The target was the F17 fimbrial protein from Burkholderiaceae.

Target sequence: MKFAFAPVALAAGIVFASQAAHAVDGTITFNGNITPTSCEINGNGTGSKSFTVTLPTVSAKTLDAAGARAGRTPFTIALNCDADTGAVHTYFEPGPTTDASTGNLVINSGTGTATNVQIGLLNADFSQIKAGFADSAQNSLAVPLASGAATLSYFAEYVATGQATSGAANSSVMYTIAYP

Starting minibinder sequence: MKKKFIKEISLKELQELMEKADEQGGYMKPKKVKNGVVFNFVDADGNFYLMFQDKDGKFYNLAEAKLEELPKENLEKVFEKLVKEFEKEIEKL

Here is the predicted structure of the unmutated complex.
């Protein structure tokens, strides 16, 4: 079982005792976290927590084989937190648009949408962020707070999963700022 | 790179530059340096850009040139040489 706030390890540990004469049948473990830290969030320079990253239009030819990448676009999440120290990172929430096998974002389905393409998220060092994976497995790099401030720097890009077709290539992801 | 004009640029300016990027040939792996990350890209007009992002999330245009003005060796080797060339200037940022 997971609580909505925590980057701490959530483990639903259930132990079933099969031959207990005077013991319980098992243990249900609840793990959670409530953080005292709050942050003002300025997404992609917009002044808002919810924001849009616009990728360029690219030719399907640039995405003609699995693993091809195109349209790499920087974005940032700037933070001003009430804690002076610590480190923060983005937790990219699992949802209907995250692919549990690739860690990329799935393109919204519909008439005229592109196929064989996903949207990849990268750290500032171009390493992949596995969106929708467990927090410990996402590789979303932490940035230390300096006098309560941090800027989390990312890139988004098209990632071919095969020979891409032309069309709209939109997606979304929910995120949470995670504290140690 | 002939023009060592280091200029801080905004996120919006960088987004506008990378919007024109030529994705043929993929993206090179960036180089981590002491105080941030150096990366590059080429736009559709054949402009090569050398960029630096510091640990505070600020972006700098370190250099730009026409691709044909660069040494005719492997572009990854050119990039490695440029990172070394700018290393002292970056440390002052």
């Amino acid at each position: 079982m997971k609580f909505a706030f925590a980057p701490v390890a959530l483990a639903a540990g259930i132990v079933f005792a099969s031959q207990a004469a005077h013991a319980v049948d098992g243990t249900i473990t609840f793990n959670g976290n409530i953080t005292p830290t709050s942050c003002e969030i300025n997404g992609n320079g917009t002044g808002s927590k919810s924001f849009t990253v616009t990728l360029p239009t690219v030719s399907a030819k640039t995405l003609d084989a699995a693993g091809a990448r195109a349209g790499r676009t920087p974005f940032t999440i700037a933070l001003n937190c009430d804690a002076d120290t610590g480190a923060v990172h983005t937790y990219f929430e699992p949802g209907p648009t995250t692919d549990a096998s690739t860690g990329n974002l799935v393109i919204n389905s519909g008439t005229g949408t592109a196929t064989n393409v996903q949207i990849g998220l990268l750290n500032a060092d171009f390493s992949q962020i596995k969106a929708g994976f467990a927090d410990s497995a996402q590789n979303s790099l932490a940035v230390p707070l300096a006098s309560g401030a941090a800027t989390l720097s990312y890139f988004a890009e098209y990632v071919a999963t095969g020979q891409a077709t032309s069309g709209a290539a939109n997606s979304s992801v929910m995120y949470t700022i995670a504290y140690p | 790179m002939k023009k060592k004009f280091i200029k801080e640029i905004s996120l919006k300016e960088l987004q506008e530059l990378m919007e024109k990027a030529d994705e043929q040939g993929g993206y090179m792996k960036p180089k981590k340096v002491k105080n941030g990350v150096v990366f590059n890209f080429v736009d559709a007009d054949g402009n090569f850009y050398l960029m630096f992002q510091d640990k505070d999330g600020k972006f700098y245009n370190l250099a730009e040139a026409k691709l044909e003005e660069l040494p005719k060796e492997n572009l990854e080797k050119v990039f490695e040489k440029l990172v070394k060339e700018f290393e002292k200037e970056i440390e002052k940022l």

All structures and binding outcomes described here were computed, and none was measured in an experiment.

## Mutant 1: Met18Phe/Lys32Glu

In the starting binder, Met18 on helix 1 rested against target Arg72, Pro74 and Phe155, while Lys32 on strand 1 formed a salt bridge with target Asp125. Swapping both was predicted to be severely damaging, and the starting design remained the current lead.

The mutant could not be placed reliably on the target. A rigid ring may have fitted poorly where methionine could bend, and glutamate may have repelled the aspartate, but the two effects could not be separated.

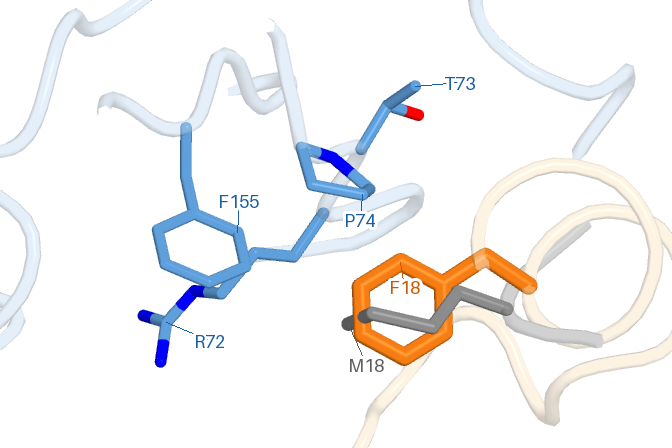
Met18Phe is overlaid on the earlier pose, with the old side chain gray, the new one orange, and target Arg72, Thr73, Pro74 and Phe155 blue. The close-ups each come from a single predicted structure, whose polar contacts are dashed; the text counts only contacts that most of the models share.

## Mutant 2: Gly25Thr

Gly25 lay in a binder loop and had no consistent contact with the target. Threonine here was predicted to be advantageous, and this mutant became the current lead.

Thr25 made no lasting contact either. Binder Tyr27 traded target Arg69 for Phe126, and binder Lys32 lost its salt bridge. Threonine may have restricted a flexible loop, although the contacts did not clearly explain the gain.

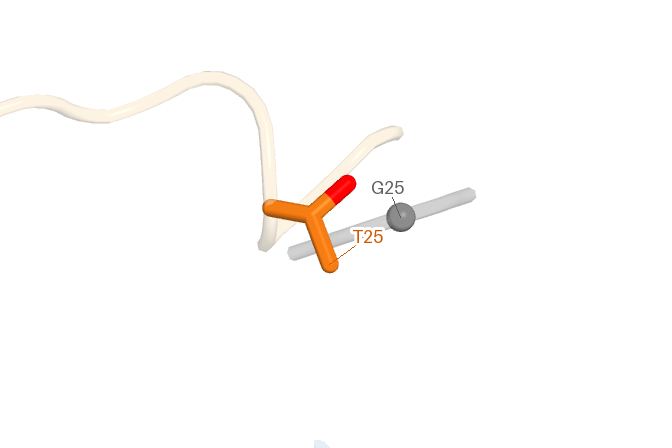
The Gly25Thr swap is shown, with no target residue close enough to draw.

## Mutant 3: Glu19Val/Gln24Phe

Glu19 on binder helix 1 touched target Pro56. In the current lead, loop residue Gln24 lay against target Ala68 and Arg69 and hydrogen-bonded to the latter's backbone. The double swap was predicted to be highly damaging and was dropped.

No dependable binding arrangement emerged. Phenylalanine's side chain cannot make glutamine's hydrogen bond, and valine is a poor helix former, so either could have contributed.

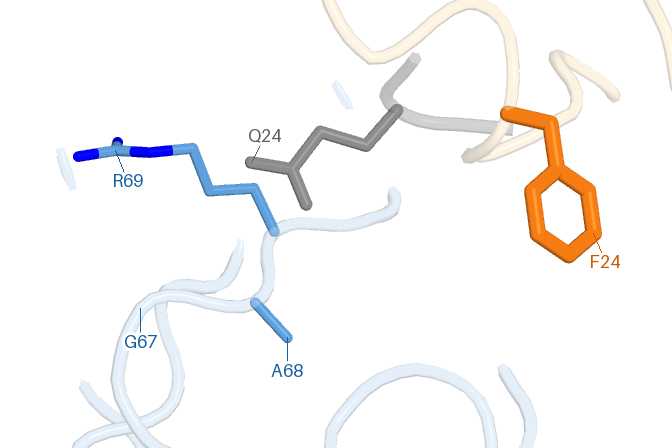
Gln24Phe is overlaid on the earlier pose beside target Gly67, Ala68 and Arg69.

## Mutant 4: Gln15Phe/Val37Leu

Gln15 on binder helix 1 hydrogen-bonded to target Asn44 and to the backbone of target Pro74, against which it also packed. Val37 on strand 2 only grazed target Ala124. Together, the swaps were predicted to be strongly damaging, leaving the current lead unchanged.

The binder's position became uncertain. A bulky ring unable to satisfy nearby polar groups was a plausible cause, though Val37Leu could not be excluded.

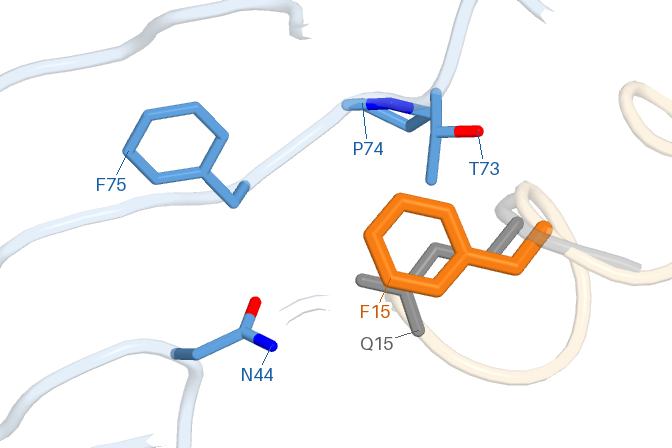
Gln15Phe is overlaid on the earlier pose near target Asn44, Thr73, Pro74 and Phe75.

## Mutant 5: Leu14Ser/Phe59Thr

Binder Leu14 on helix 1 leaned on target Pro74, and Phe59 on strand 4 met target Thr76. This combination was predicted to be very damaging and was not kept.

The model found no convincing complex. Both swaps replaced large nonpolar side chains with small polar ones, which probably reduced packing against the target or within the binder.

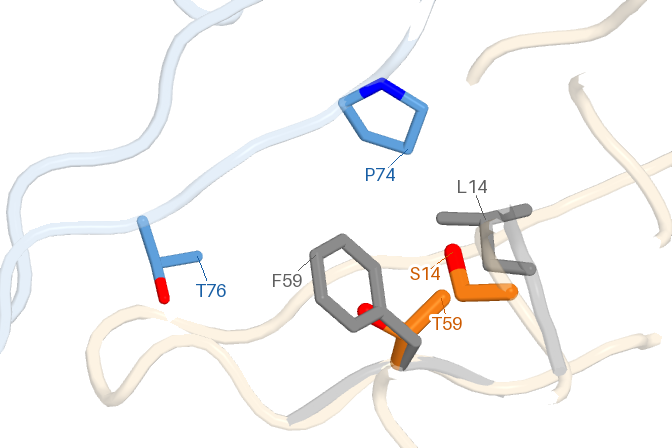
Leu14Ser/Phe59Thr is overlaid on the earlier pose with target Pro74 and Thr76.

## Mutant 6: Leu11Asn

From binder helix 1, Leu11 reached target Asn44, Pro74 and Thr76. Asparagine in its place was predicted to be severely damaging, so leucine stayed.

No reliable placement remained. Because asparagine has a broadly similar shape but is polar, this single swap suggested that the site needed a hydrophobic group to cover the target's proline ring.

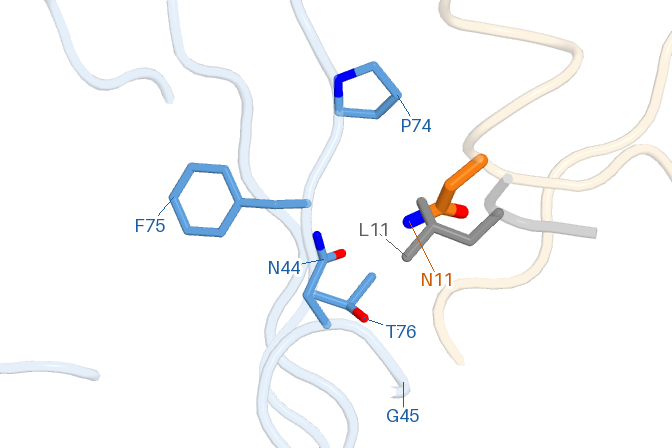
Leu11Asn is shown among target Asn44, Gly45, Pro74, Phe75 and Thr76.

## Mutant 7: Asp22Asn/Pro30Arg

Binder loop residue Asp22 brushed target Thr62, while Pro30 on strand 1 sat against target Asp125 and Phe126. The pair was predicted to be highly damaging and was discarded.

The modelled complex was too uncertain to interpret. Despite the nearby aspartate, arginine may have been too long for a spot previously filled by a compact ring. Removing the charge at binder position 22 could also have mattered.

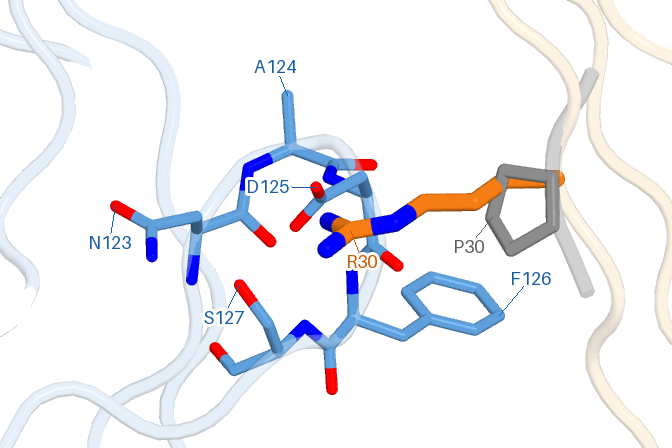
Pro30Arg is overlaid on the earlier pose alongside target Asn123 through Ser127.

## Mutant 8: Gln15Glu/Gln24Ile

Both binder glutamines made hydrogen bonds, Gln15 to target Asn44 and the Pro74 backbone, and Gln24 to the target Arg69 backbone. Replacing them was predicted to be strongly damaging, and the current lead stood.

No trustworthy arrangement was found. Glutamine's amide can donate a hydrogen bond to a backbone carbonyl, which neither a charged glutamate nor an isoleucine side chain can do. Losing that ability at either position might have explained the result.

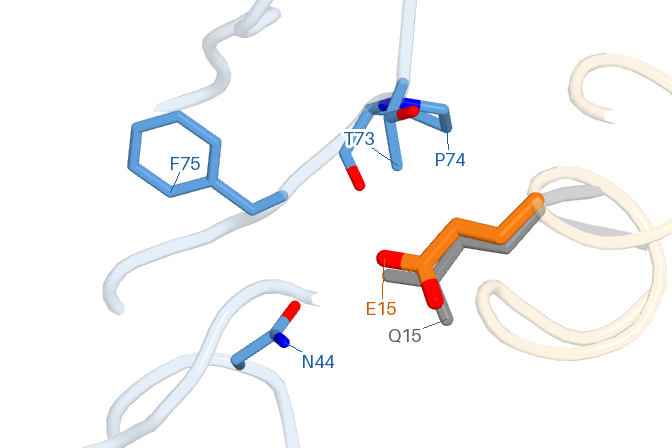
Gln15Glu is overlaid on the earlier pose near target Asn44, Thr73, Pro74 and Phe75.

## Mutant 9: Glu19Leu/Gly57Leu

Binder Glu19 contacted target Pro56, and Gly57 on strand 4 just reached target Thr151. Leucine at both positions was predicted to be very damaging, and neither swap was retained.

The binder had no well-defined position. Glycine permits tight spacing and unusual backbone angles, so Leu57 may have caused crowding or strain, although its effect was not isolated.

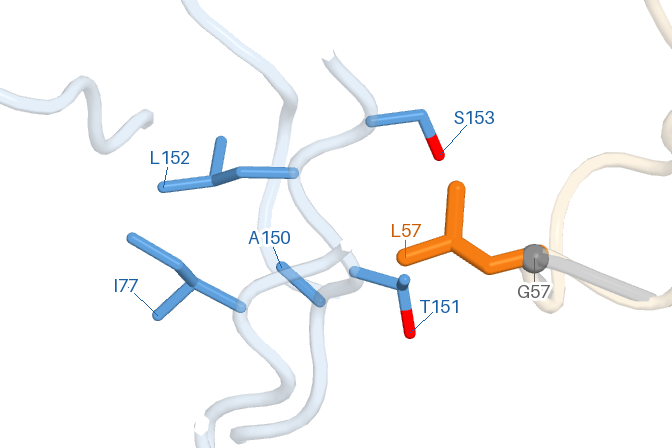
Gly57Leu is overlaid on the earlier pose by target Ile77 and Ala150 through Ser153.

## Mutant 10: Met18Asp

Binder Met18 covered target Arg72, Pro74 and Phe155. The swap to aspartate was predicted to be severely damaging and was set aside.

No credible complex resulted. The target's arginine might have offered a salt bridge, but a short, charged side chain probably could not cover the proline and phenylalanine rings and would have been costly to bury beside them.

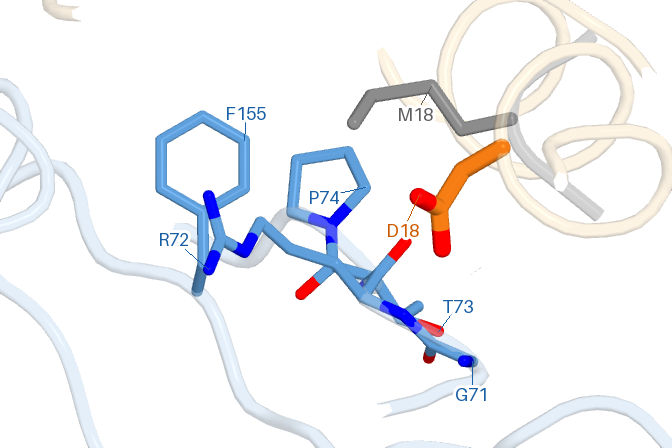
Met18Asp is overlaid on the earlier pose with target Gly71 through Pro74 and Phe155.

## Mutant 11: Leu14Ser/Gln24Val

Binder Leu14 touched target Pro74, while binder Gln24 engaged target Ala68 and Arg69. These swaps were predicted to be highly damaging, so the current lead carried on.

The binding geometry was unresolved. Leu14Ser had also appeared in mutant 5, which cast suspicion on the loss of leucine's packing, but each time a second swap accompanied it.

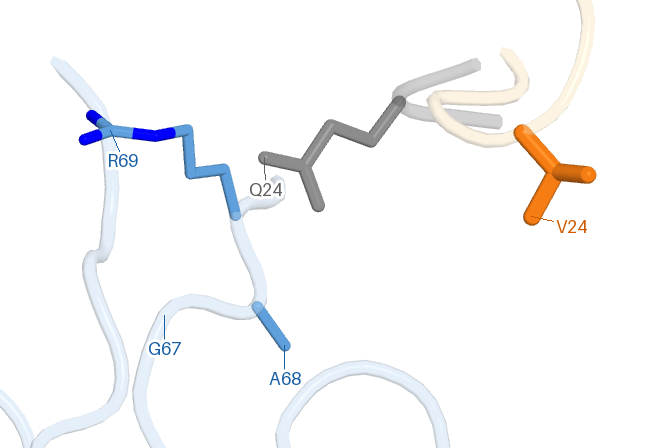
Gln24Val is shown beside target Gly67, Ala68 and Arg69.

## Mutant 12: Phe59Val

Binder Phe59 rested on target Thr76. Valine was predicted to be tolerated, with essentially no change, and the current lead kept phenylalanine.

Val59 made no consistent target contact. Binder Gln15 exchanged its hydrogen bonds for one to the target Thr54 backbone, binder Leu11 left target Asn44, and binder Val37 met target Asp125. The aromatic ring thus seemed dispensable, which pointed further toward Leu14Ser in mutant 5, although threonine is more polar than valine.

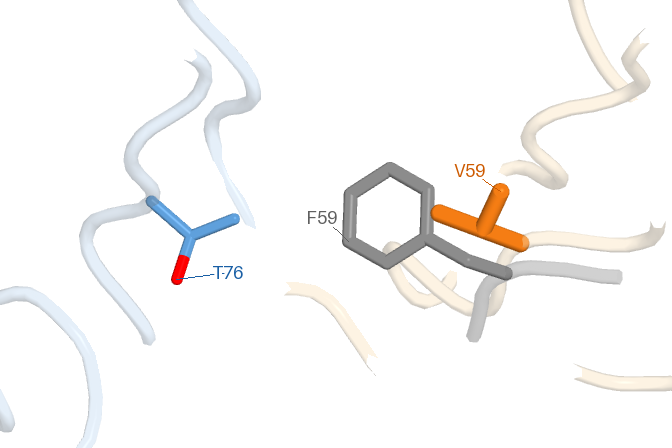
Phe59Val is shown with target Thr76.

## Mutant 13: Lys55Leu/Asp56Lys

In a binder loop, Lys55 had no regular target partner, and Asp56 hydrogen-bonded through its backbone to target Thr151. The double swap was predicted to be advantageous, and both changes joined Gly25Thr in the current lead.

Leu55 lightly touched target Val143 and Thr151, and Lys56 preserved the backbone bond. Binder Val37 and Gln53 gained packing against target Ala124, with Gln53 also bonding to its backbone. The altered loop may have seated the neighbouring strands better, but neither swap could be credited alone.

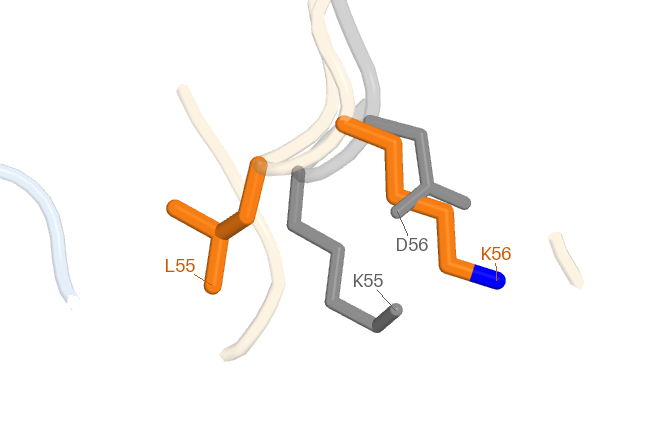
Lys55Leu/Asp56Lys is shown, with no target residue close enough to draw.

## Mutant 14: Glu19Met/Pro30Val

Binder Glu19 lay against target Pro56, and binder Pro30 against target Asp125 and Phe126. Predicted to be advantageous, this pair was carried into the current lead.

Met19 reached target Leu55 as well as Pro56, while Val30 kept proline's partners. Binder Glu23 gained packing with target Val58 and hydrogen bonds to target Ser59. Binder Met18 and Tyr27 lost their packing against target Arg72, and Tyr27 also left target Phe126. Either broader nonpolar contact or a more regular strand could have helped.

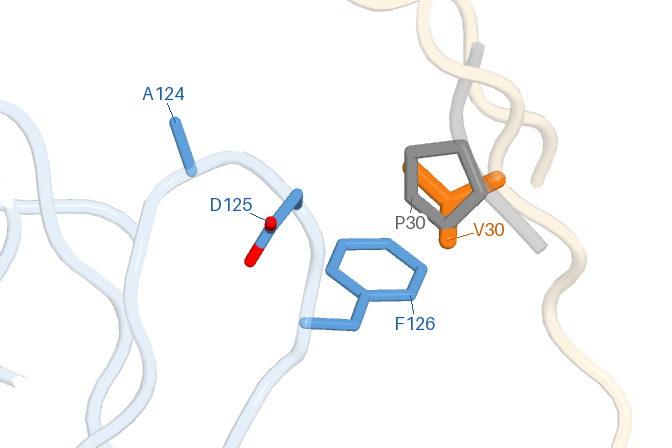
Pro30Val is shown beside target Ala124, Asp125 and Phe126.

## Mutant 15: Val30Pro

This swap restored proline at binder position 30, where valine touched target Asp125 and Phe126. The reversal was predicted to be strongly damaging, and valine stayed.

Proline met the same partners, but binder Glu23 lost its hydrogen bonds to target Ser59 and Gly71. Valine favors strands, whereas proline restricts the backbone and lacks an amide hydrogen. Valine's benefit therefore probably came through backbone geometry that positioned the preceding loop.

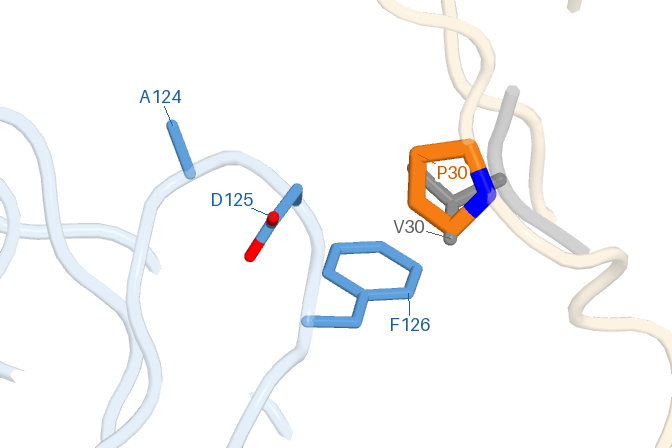
Val30Pro is shown beside target Ala124, Asp125 and Phe126.

## Mutant 16: Met18Leu

In the current lead, Met18 bridged target Pro74 and Phe155. Leucine was predicted to be very damaging and was not adopted.

Leu18 kept target Pro74 but missed Phe155, and binder Glu23 lost hydrogen bonds to target Ser59, Thr62 and Gly71. Hydrophobicity alone was apparently insufficient. A need for methionine's long, unbranched, flexible chain would also have fitted the aspartate and phenylalanine results.

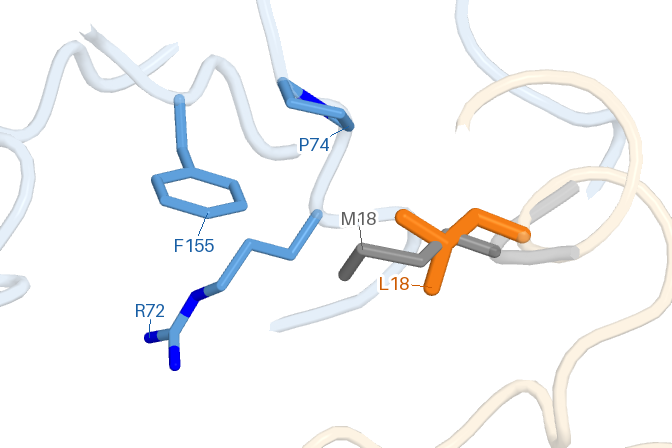
Met18Leu is shown with target Arg72, Pro74 and Phe155.

## Mutant 17: Glu23Phe

Binder loop residue Glu23 lay against target Val58 and Thr62, hydrogen-bonded to target Ser59 and Thr62, and paired its backbone with that of target Gly71. Phenylalanine was predicted to be damaging, though less so than the preceding swap, and glutamate remained.

Phe23 touched target Thr62, Ala70 and Gly71 without making hydrogen bonds, and binder Thr25 lost its bond to target Glu157. The ring's packing seemingly could not replace the polar network.

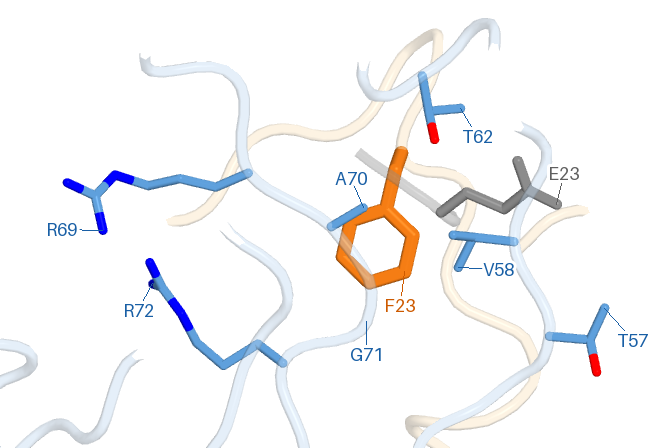
Glu23Phe is shown among target Thr57, Val58, Thr62 and Arg69 through Arg72.

## Mutant 18: Met19Glu

This swap returned glutamate to binder position 19, where methionine contacted target Leu55 and Pro56. It was predicted to be tolerated, making little difference, and the current lead kept methionine.

Glu19 only skimmed target Pro56, while binder Met18 and Thr25 picked up contacts with target Arg72. Together with mutant 15, this suggested that Pro30Val had supplied most of the gain in mutant 14.

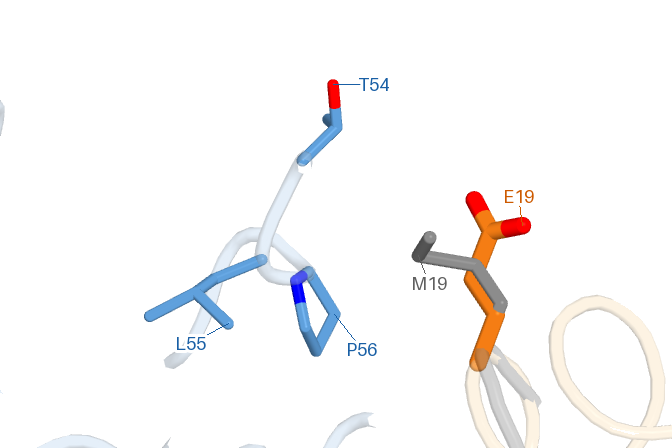
Met19Glu is shown near target Thr54, Leu55 and Pro56.

## What the predictions favored

The best design was mutant 14, which carried Glu19Met/Gly25Thr/Pro30Val/Lys55Leu/Asp56Lys. Its predicted binding was far better than the starting design's, and its interface was modelled with confidence.

Final sequence: MKKKFIKEISLKELQELMMKADEQTGYMKVKKVKNGVVFNFVDADGNFYLMFQDLKGKFYNLAEAKLEELPKENLEKVFEKLVKEFEKEIEKL

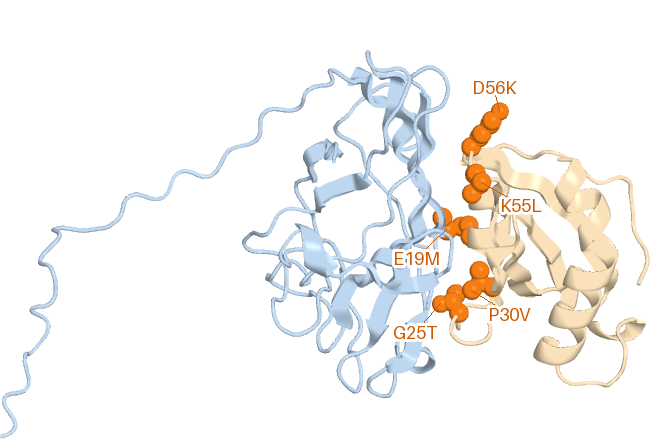
The final complex is shown with the target pale blue, the binder pale orange, and side chains that differ from the start as orange spheres.

The predictions favored a nonpolar helix face around target Pro74, formed by binder Leu11, Met18 and probably Leu14, with methionine also reaching target Phe155. Binder Gln15 added hydrogen bonds beside this patch, though it was never swapped alone.

In the following loop, they favored hydrogen-bonding side chains. Binder Glu23 engaged target Ser59 and Thr62. Binder Thr25, initially without a partner, ended up bonded to target Glu157 and the backbones of target Arg69 and Ala70.

On the binder's sheet, strand-forming Val30 was preferred against target Asp125 and Phe126, next to the restored salt bridge from binder Lys32. Binder Phe39 covered target Phe126 and Phe155, and binder Gln53 bonded to target Ser153, but neither was varied. The binder's Leu55/Lys56 pair was favored near target Thr151. Binder position 19 accepted methionine or glutamate, and position 59 phenylalanine or valine.

The clearest things to avoid in the binder, according to the predictions, were polar asparagine at 11, a short charged or branched side chain at 18, an aromatic ring at 23 and proline at 30. Replacing Leu14, Gln15, Gln24 or Gly57 also looked risky, on the weaker evidence of paired swaps.